An antibody Fv against a Lachnospiraceae ubiquitin-like domain

The starting design is an antibody Fv that sits across strands and loops of a ubiquitin-like domain-containing protein from Lachnospiraceae.

Target: MIVLTICTEYNNGKIDVSVKPEQRIRDVLDILNDNSALTLEVPPEGISVRSWRQKTYVNPYLTFKQAGIRHGDRLTVM

Starting design: VH: QITLKESGPTLVKPTQTLTLTCTFSGFSLSTRGLHASWIRQPPGKALEWLASIYERDVKSYNPSLKSRLTVTKDTSKNQVVLTMTNMDPVDTATYYCARIYNGAFDYWGQGTLVTVSS VL: DIQMTQSPSSLSTSVGDRVTITCRASQDISDGLAWYQQKPGKAPKLLIYDADSLQSGVASRFSGSGSGTDFTFTISSLQPEDVATYFCQQHYDPPRTFGQGTKLEIK

The two are predicted to dock like this:
């Protein structure tokens, strides 16, 4: 399990989540949106995700492990 | 060469609506990961972020001005439009458009001075 | 809103001197800070993003440092073409906010 912070820049949403490294980033975002824990205002295919530690965009169709996401990381959805 | 250019009126009267257009050249607004913003600077004051519009037409507004602002995008014209209602002399400022890439404003327009007076 | 306090407001120094400009955030912004240069009559130009990362095509005499609340922008050896206003901007939490700027002049 990795604990990370996910933010949405356009509506200032924030949530701390525990995820499995083998989960896809996009699938976790869909779960959070479906549960109203985080509101996504864009279509699933249209999301830009930025890693603060890596200082760049990450591919949301990768798993957290494949994208190199670590415990304590912060991701911003744009 | 990437350029941004603001266009619109330079003088408006109090209570009127301001409409500014930013025209982008050298890249497409439909490019993934690129977004646009409007920023202003009143004379002698700090820059103030007004609004952003993201690649999928999602919008974000400065909460202090949200009721007065509308931002739209026309990707076929490679343009972003800001509308600001009920203009007041305190809104006199240089208005800039800028591009967001990777969190920062990596390209800016030269700005256009908008004066609000009777 | 996160307040950015920039100092000094103006600075006059000599070619070849080391220049230091600071920004302080009213709350922790991690490394979510950028530095811009604006020459008179010109568009602003991004120099430094994420506190310490040099933008592509920017001269290596420009640098940034800091994390949390205290940030520093440095020109290692001032050149005549560096006459400009410099300002910081946080993008950690909306609304995005700016320092008031530092006008840099050469003696």
């Amino acid at each position: 399990m990795i604990v990370l912070t996910i933010c949405t820049e356009y509506n200032n949403g924030k949530i701390d989540v525990s995820v499995k490294p083998e989960q896809r980033i996009r699938d976790v975002l869909d779960i959070l949106n479906d549960n109203s824990a985080l509101t996504l205002e864009v279509p699933p295919e249209g999301i830009s995700v930025r890693s603060w530690r890596q200082k760049t965009y990450v591919n949301p169709y990768l798993t957290f492990k494949q994208a190199g996401i670590r415990h304590g990381d912060r991701l911003t959805v744009m | 060469q990437i350029t941004l250019k603001e266009s619109g009126p330079t003088l408006v009267k109090p209570t009127q609506t301001l409409t500014l257009t930013c025209t982008f050249s050298g890249f497409s607004l439909s490019t993934r990961g690129l977004h646009a913003s409007w920023i202003r600077q009143p004379p002698g004051k700090a820059l103030e972020w007004l609004a952003s519009i993201y690649e999928r037409d999602v919008k974000s507004y400065n909460p202090s001005l949200k009721s007065r602002l509308t931002v739209t995008k026309d990707t076929s014209k490679n343009q972003v439009v800001l509308t600001m209602t009920n203009m007041d002399p305190v809104d006199t400022a240089t208005y800039y458009c800028a591009r967001i890439y990777n969190g920062a404003f990596d390209y800016w327009g030269q700005g256009t001075l908008v004066t609000v007076s009777s | 809103d996160i307040q950015m306090t920039q100092s000094p407001s103006s600075l006059s120094t000599s070619v070849g001197d080391r220049v230091t400009i600071t920004c302080r955030a009213s709350q922790d912004i991690s490394d979510g800070l950028a530095w811009y240069q604006q020459k008179p009559g010109k568009a602003p130009k991004l120099l430094i993003y994420d506190a310490d990362s040099l933008q592509s095509g920017v001269a290596s005499r420009f640098s940034g440092s800091g994390s949390g609340t205290d940030f520093t922008f440095t020109i290692s050896s001032l050149q005549p073409e560096d006459v400009a206003t410099y300002f910081c901007q946080q993008h950690y939490d909306p609304p995005r906010t700016f320092g008031q700027g530092t006008k840099l002049e050469i003696k």

Binder residues carry H: or L: for the heavy or light chain, and target residues have no prefix. Numbering is sequential along each chain. All structures are computed, and each effect comes from comparing predicted interfaces, with nothing measured.

CDR-H2 lies against the target loops around Y10 and V42, while CDR-H3 meets the strand residues R50, K55 and Y57. CDR-L3 rests on W52 and reaches E9 and R74, and aspartates in the other light-chain loops pair with R50 and K55. Each design is made from the template, the best design so far, and compared with it.

1. The swap L:G32K replaces a CDR-L1 glycine that only grazes W52. Adding it to the binder should make binding weaker. The design cannot be placed reliably on the target, but a long, charged side chain may be hard to accommodate near W52 and R50.

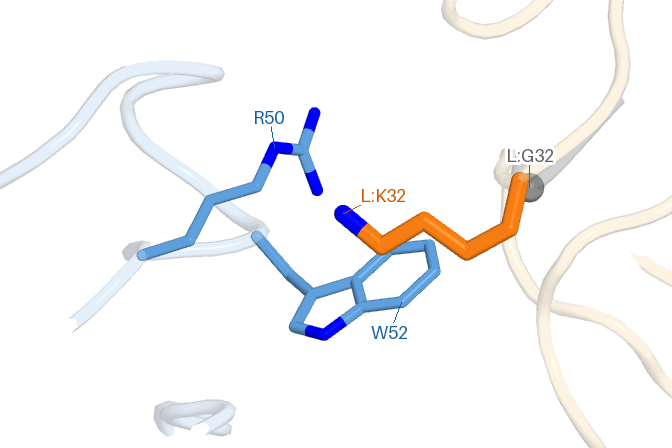
L:G32K laid onto the template's pose, with the old residue gray, the new one orange, and target R50 and W52 blue. In every panel, a dashed line is a polar contact in that particular model; the text counts only contacts that most of the models share.

2. H:R56S/H:N102D changes a CDR-H2 arginine lying against V42, P43 and G46, and a CDR-H3 asparagine hydrogen-bonded to R50, Y57 and the K55 backbone. Relative to the template, the pair is likely detrimental to binding. No dependable pose emerges. Serine offers less packing surface and aspartate lacks the amide's hydrogen-bond donor, so either could be responsible.

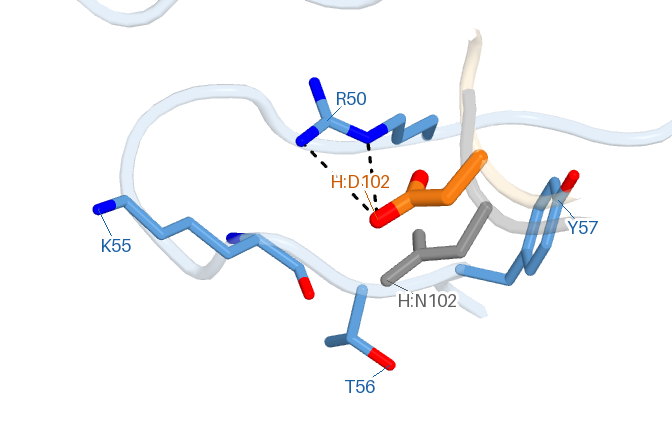
H:N102D beside target R50, K55, T56 and Y57.

3. H:R32S/H:N102E alters the same asparagine along with a CDR-H1 arginine that hydrogen-bonds to the I47 backbone. In this variant, the hold on the target is predicted to be far weaker. Its placement is uncertain. Glutamate may fit the asparagine's site poorly, though its effect cannot be separated from the loss of the arginine.

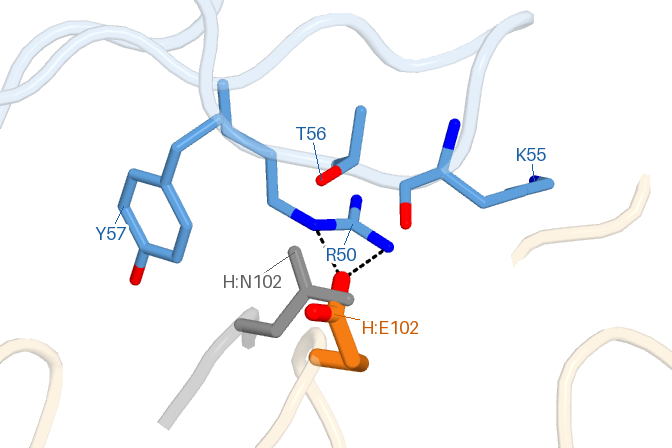
H:N102E with target R50, K55, T56 and Y57.

4. H:G103N adds a side chain to a CDR-H3 glycine that brushes R50 and M78. If you make this swap, predicted binding goes down sharply. The model settles on no clear pose. The loop plausibly needs glycine's small size or its backbone freedom.

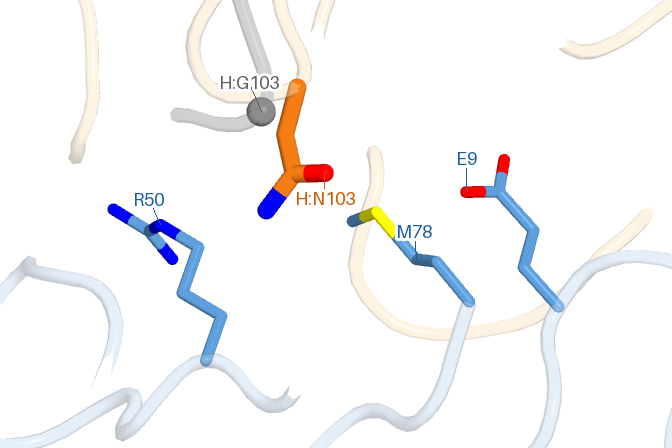
H:G103N among target E9, R50 and M78.

5. L:S53R replaces the CDR-L2 serine that hydrogen-bonds to K55. Adding it should weaken binding. The new contacts are unresolved, but a positive charge would probably repel K55 and offset the binder's nearby aspartates.

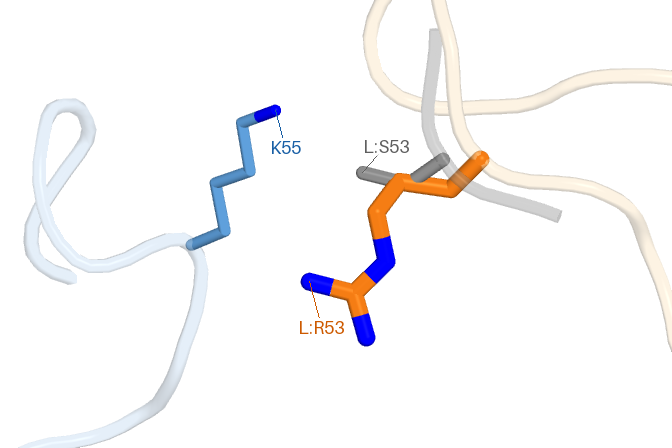
L:S53R next to target K55.

6. L:H91Y exchanges the CDR-L3 histidine resting on W52 for tyrosine. The swap is likely beneficial for binding, and this design becomes the template. Tyrosine keeps the same partner, and its larger ring may cover the indole of W52 more fully.

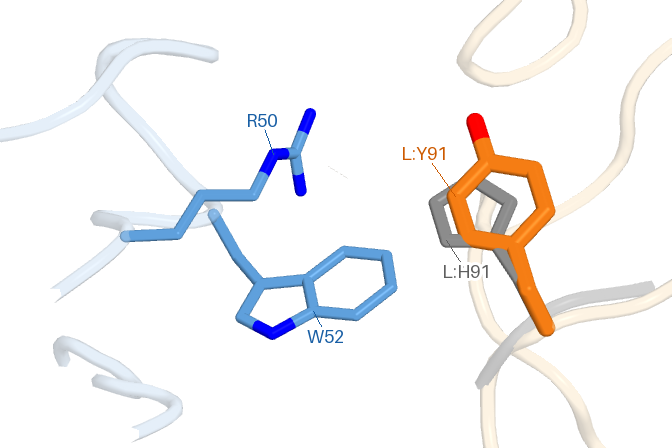
L:H91Y with target R50 and W52.

7. H:L34I changes a CDR-H1 leucine that has no lasting contact with the target. In this variant, the modelled hold is stronger, and the swap is carried forward. Isoleucine also stays off the target, and neighbouring H:G33 loses a backbone hydrogen bond to S48. The contacts do not explain the gain.

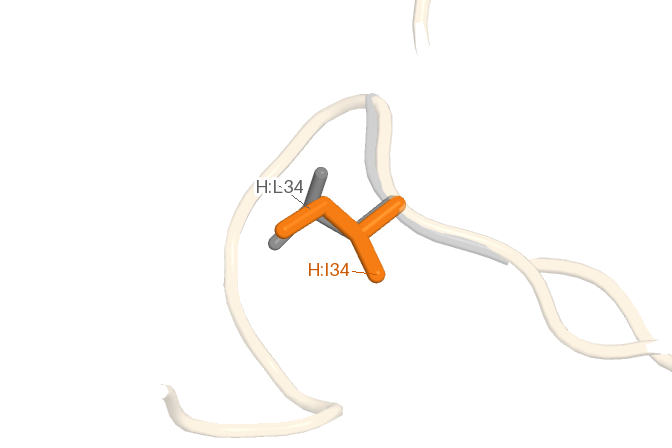
H:L34I, with no target residue near enough to be drawn.

8. H:N102Y puts an aromatic ring in place of the asparagine that links R50, K55 and Y57. With this swap, binding is expected to fall steeply. No trustworthy pose is found. The ring probably cannot reproduce the short amide's hydrogen bonds along the target strands.

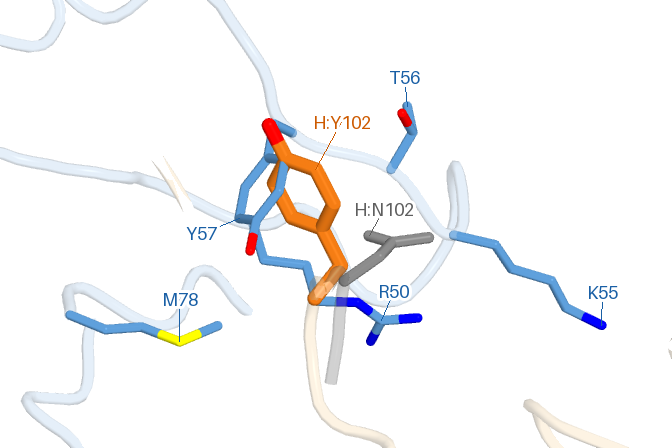
H:N102Y laid onto the template's pose, near target R50, K55, Y57 and M78.

9. H:D57G/L:L33V changes residues in CDR-H2 and CDR-L1, neither in steady touch with the target. Adding the pair should make binding tighter, and both swaps enter the template. The new residues make no regular contact either, but H:H35 gains a hydrogen bond to S48 and H:R56 settles against V42 and I47, while H:R32 loses a bond to the E45 backbone. The loops may be seating differently, though neither swap can be credited alone.

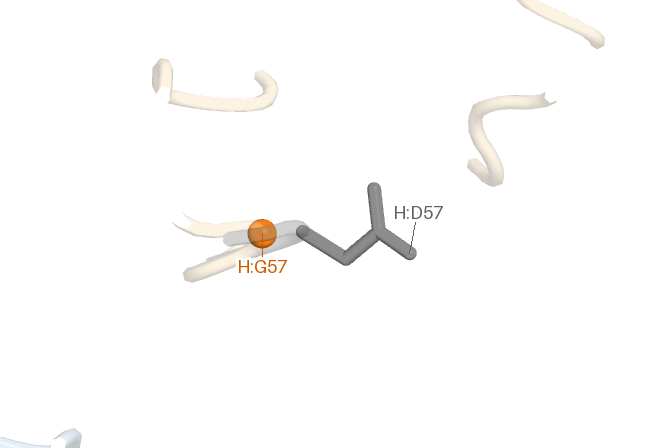
H:D57G, with no target residue within drawing range.

10. H:N102W places tryptophan at the CDR-H3 asparagine that bonds to R50, K55 and Y57. It is likely to be highly detrimental to binding. Tryptophan lies against R50, W52, K55 and T56, yet of this position's hydrogen bonds only that from its backbone to R50 survives. Light-chain aspartates gain contacts with W52 and K55, while other heavy-chain contacts with I47, S48 and Y57 lapse. Added surface apparently cannot repay the disturbed polar network.

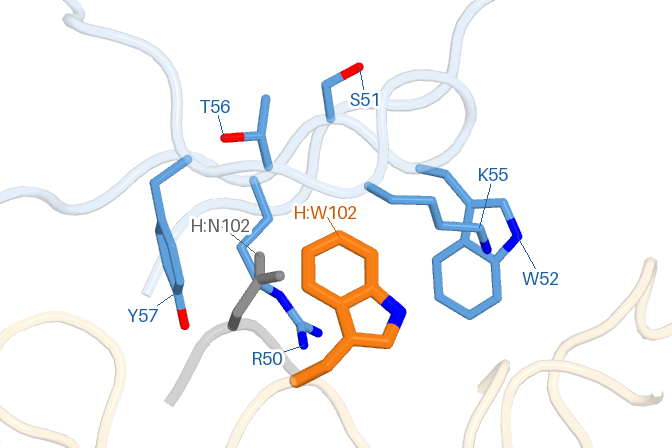
H:N102W amid target R50, W52, K55, T56 and Y57.

11. L:Y91V substitutes valine for the tyrosine lying on W52. In this variant, the computed hold is much weaker. Valine scarcely reaches W52, and the heavy chain loses contacts with I47, S48 and M78. Taken with design 6, this suggests that the position needs a broad ring.

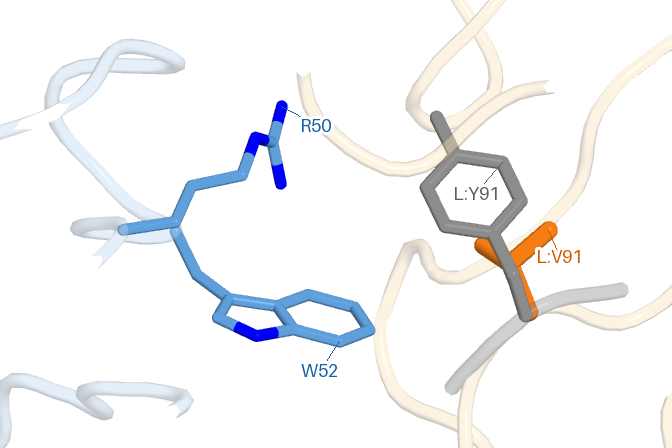
L:Y91V beside target R50 and W52.

12. H:R56K replaces the CDR-H2 arginine, which now hydrogen-bonds to Y10 and leans on Y10, V42 and I47. If you make this swap, predicted binding stays about the same, and the template keeps arginine. Lysine rests on V42 and G46 without the bond to Y10, so a long, positive side chain may be sufficient.

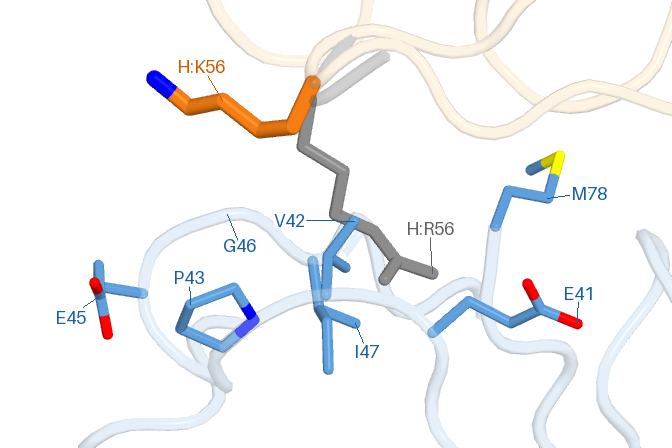
H:R56K with target V42, P43, G46, I47 and M78.

13. L:D93I puts a hydrophobic residue in place of the CDR-L3 aspartate that forms salt bridges with K14 and R74. Adding it should tighten binding, and it joins the template. Isoleucine finds no steady partner, while H:R56 gains a hydrogen bond to the M78 backbone. The salt bridges may not have repaid the cost of stripping water from the charges, but the local contacts leave the gain unexplained.

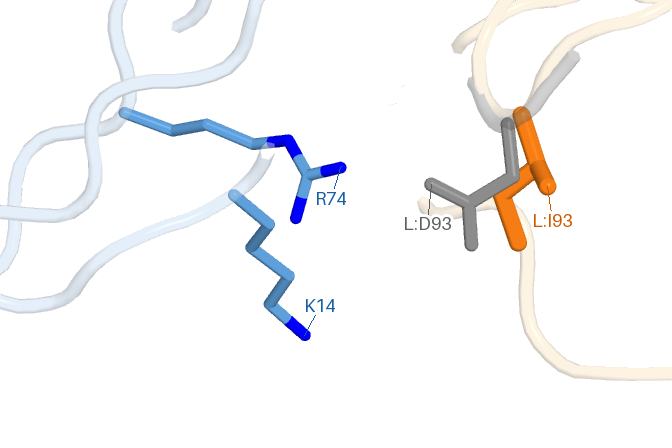
L:D93I with target K14 and R74.

14. H:N102Q adds a methylene to the asparagine, which bonds to R50, K55 and Y57 and now also touches T56. Relative to the template, it is likely very harmful to binding. Glutamine only skims R50 and K55, and H:V58 parts from E41. Since the amide is retained, the site seems to depend on its exact reach, consistent with the other swaps here.

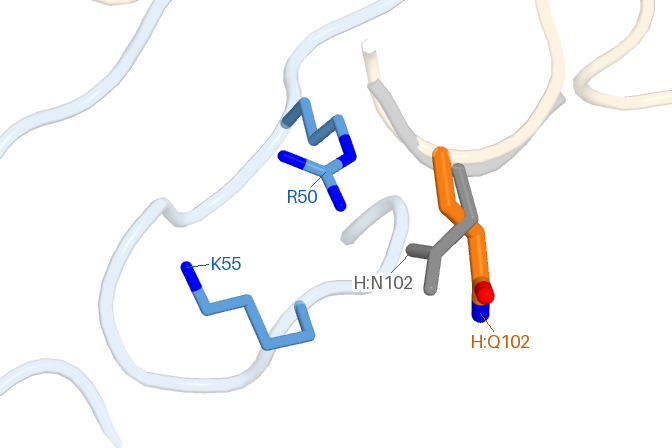
H:N102Q near target R50 and K55, with the template laid onto the variant's pose.

15. L:P94R replaces the CDR-L3 proline nestled against E9 and N12. In this variant, the hold is predicted to be weaker. Arginine hydrogen-bonds to the Y10 backbone and, through its own backbone, to N12. H:S60 and L:I93 also gain contacts with Y10 and N12, respectively, but H:N102 no longer presses against R50. Proline's rigidity may be worth more than the added bonds.

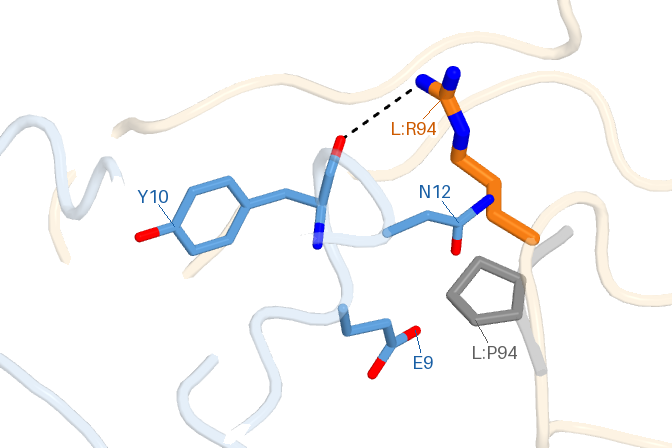
L:P94R beside target E9, Y10 and N12.

16. H:R56N/L:R96S exchanges arginines for short polar residues. H:R56 lies along Y10, V42, G46 and I47, bonding to Y10 and the backbones of L40, V42 and M78, while L:R96 in CDR-L3 forms a salt bridge with E9. If you make both swaps, expected binding drops steeply. The pose is too uncertain to read. The shorter side chains probably miss these partners, though the share of each is unknown.

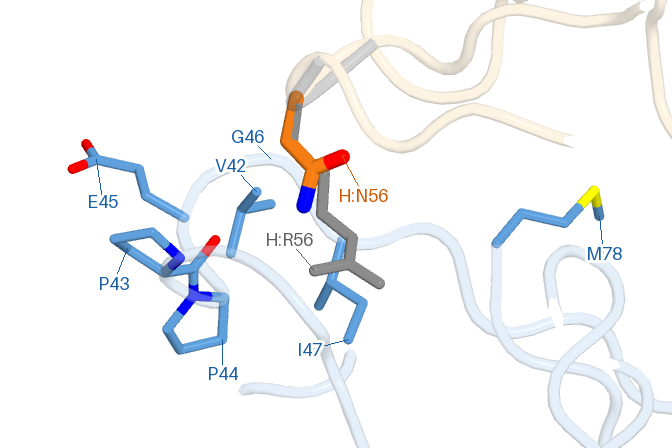
H:R56N laid onto the template's pose, with target V42 through I47 and M78.

The best design overall is design 13, which carries H:L34I/H:D57G/L:L33V/L:H91Y/L:D93I. Its interface is modelled with confidence, and it is predicted to bind far better than the start.

Final design: VH: QITLKESGPTLVKPTQTLTLTCTFSGFSLSTRGIHASWIRQPPGKALEWLASIYERGVKSYNPSLKSRLTVTKDTSKNQVVLTMTNMDPVDTATYYCARIYNGAFDYWGQGTLVTVSS VL: DIQMTQSPSSLSTSVGDRVTITCRASQDISDGVAWYQQKPGKAPKLLIYDADSLQSGVASRFSGSGSGTDFTFTISSLQPEDVATYFCQQYYIPPRTFGQGTKLEIK

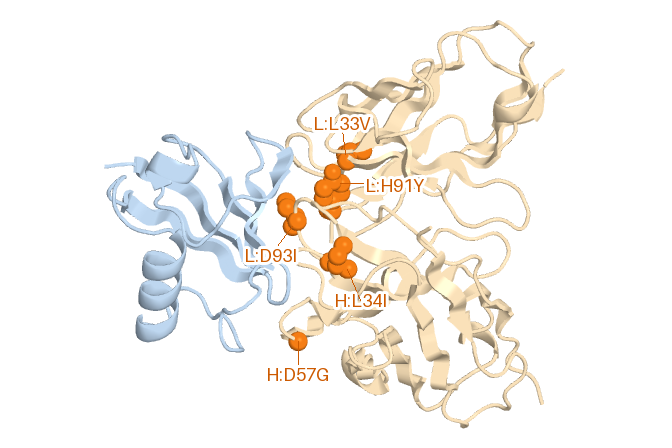
The final complex, with the target pale blue, the binder pale orange, and side chains that differ from the start as orange spheres.

Against the target's strands, the predictions favor a precise polar fit beside an aromatic contact. Asparagine at H:102 ties together R50, K55 and Y57, with glycine next to it at H:103. Tyrosine is the best residue tried at L:91 against W52, which L:Y92 also covers. L:D50, L:D52 and L:S53 give K55 acidic and small polar partners.

Against the target's loops, they favor a long, positive side chain at H:56, either arginine or lysine, and proline at L:94. H:Y54 and H:V58 cover Y10 and L:R96 pairs with E9, although none of these is tested alone. Residues without steady contact matter too: isoleucine is preferred at H:34 and L:93, as is the combination of H:G57 and L:V33.

The predictions argue against replacing H:N102, enlarging H:G103, losing the ring at L:91, or placing long, positive side chains at L:32, L:53 or L:94. Extra contacts alone are a poor guide on this target, since a design can add hydrogen bonds and fare worse, or give up salt bridges and fare better.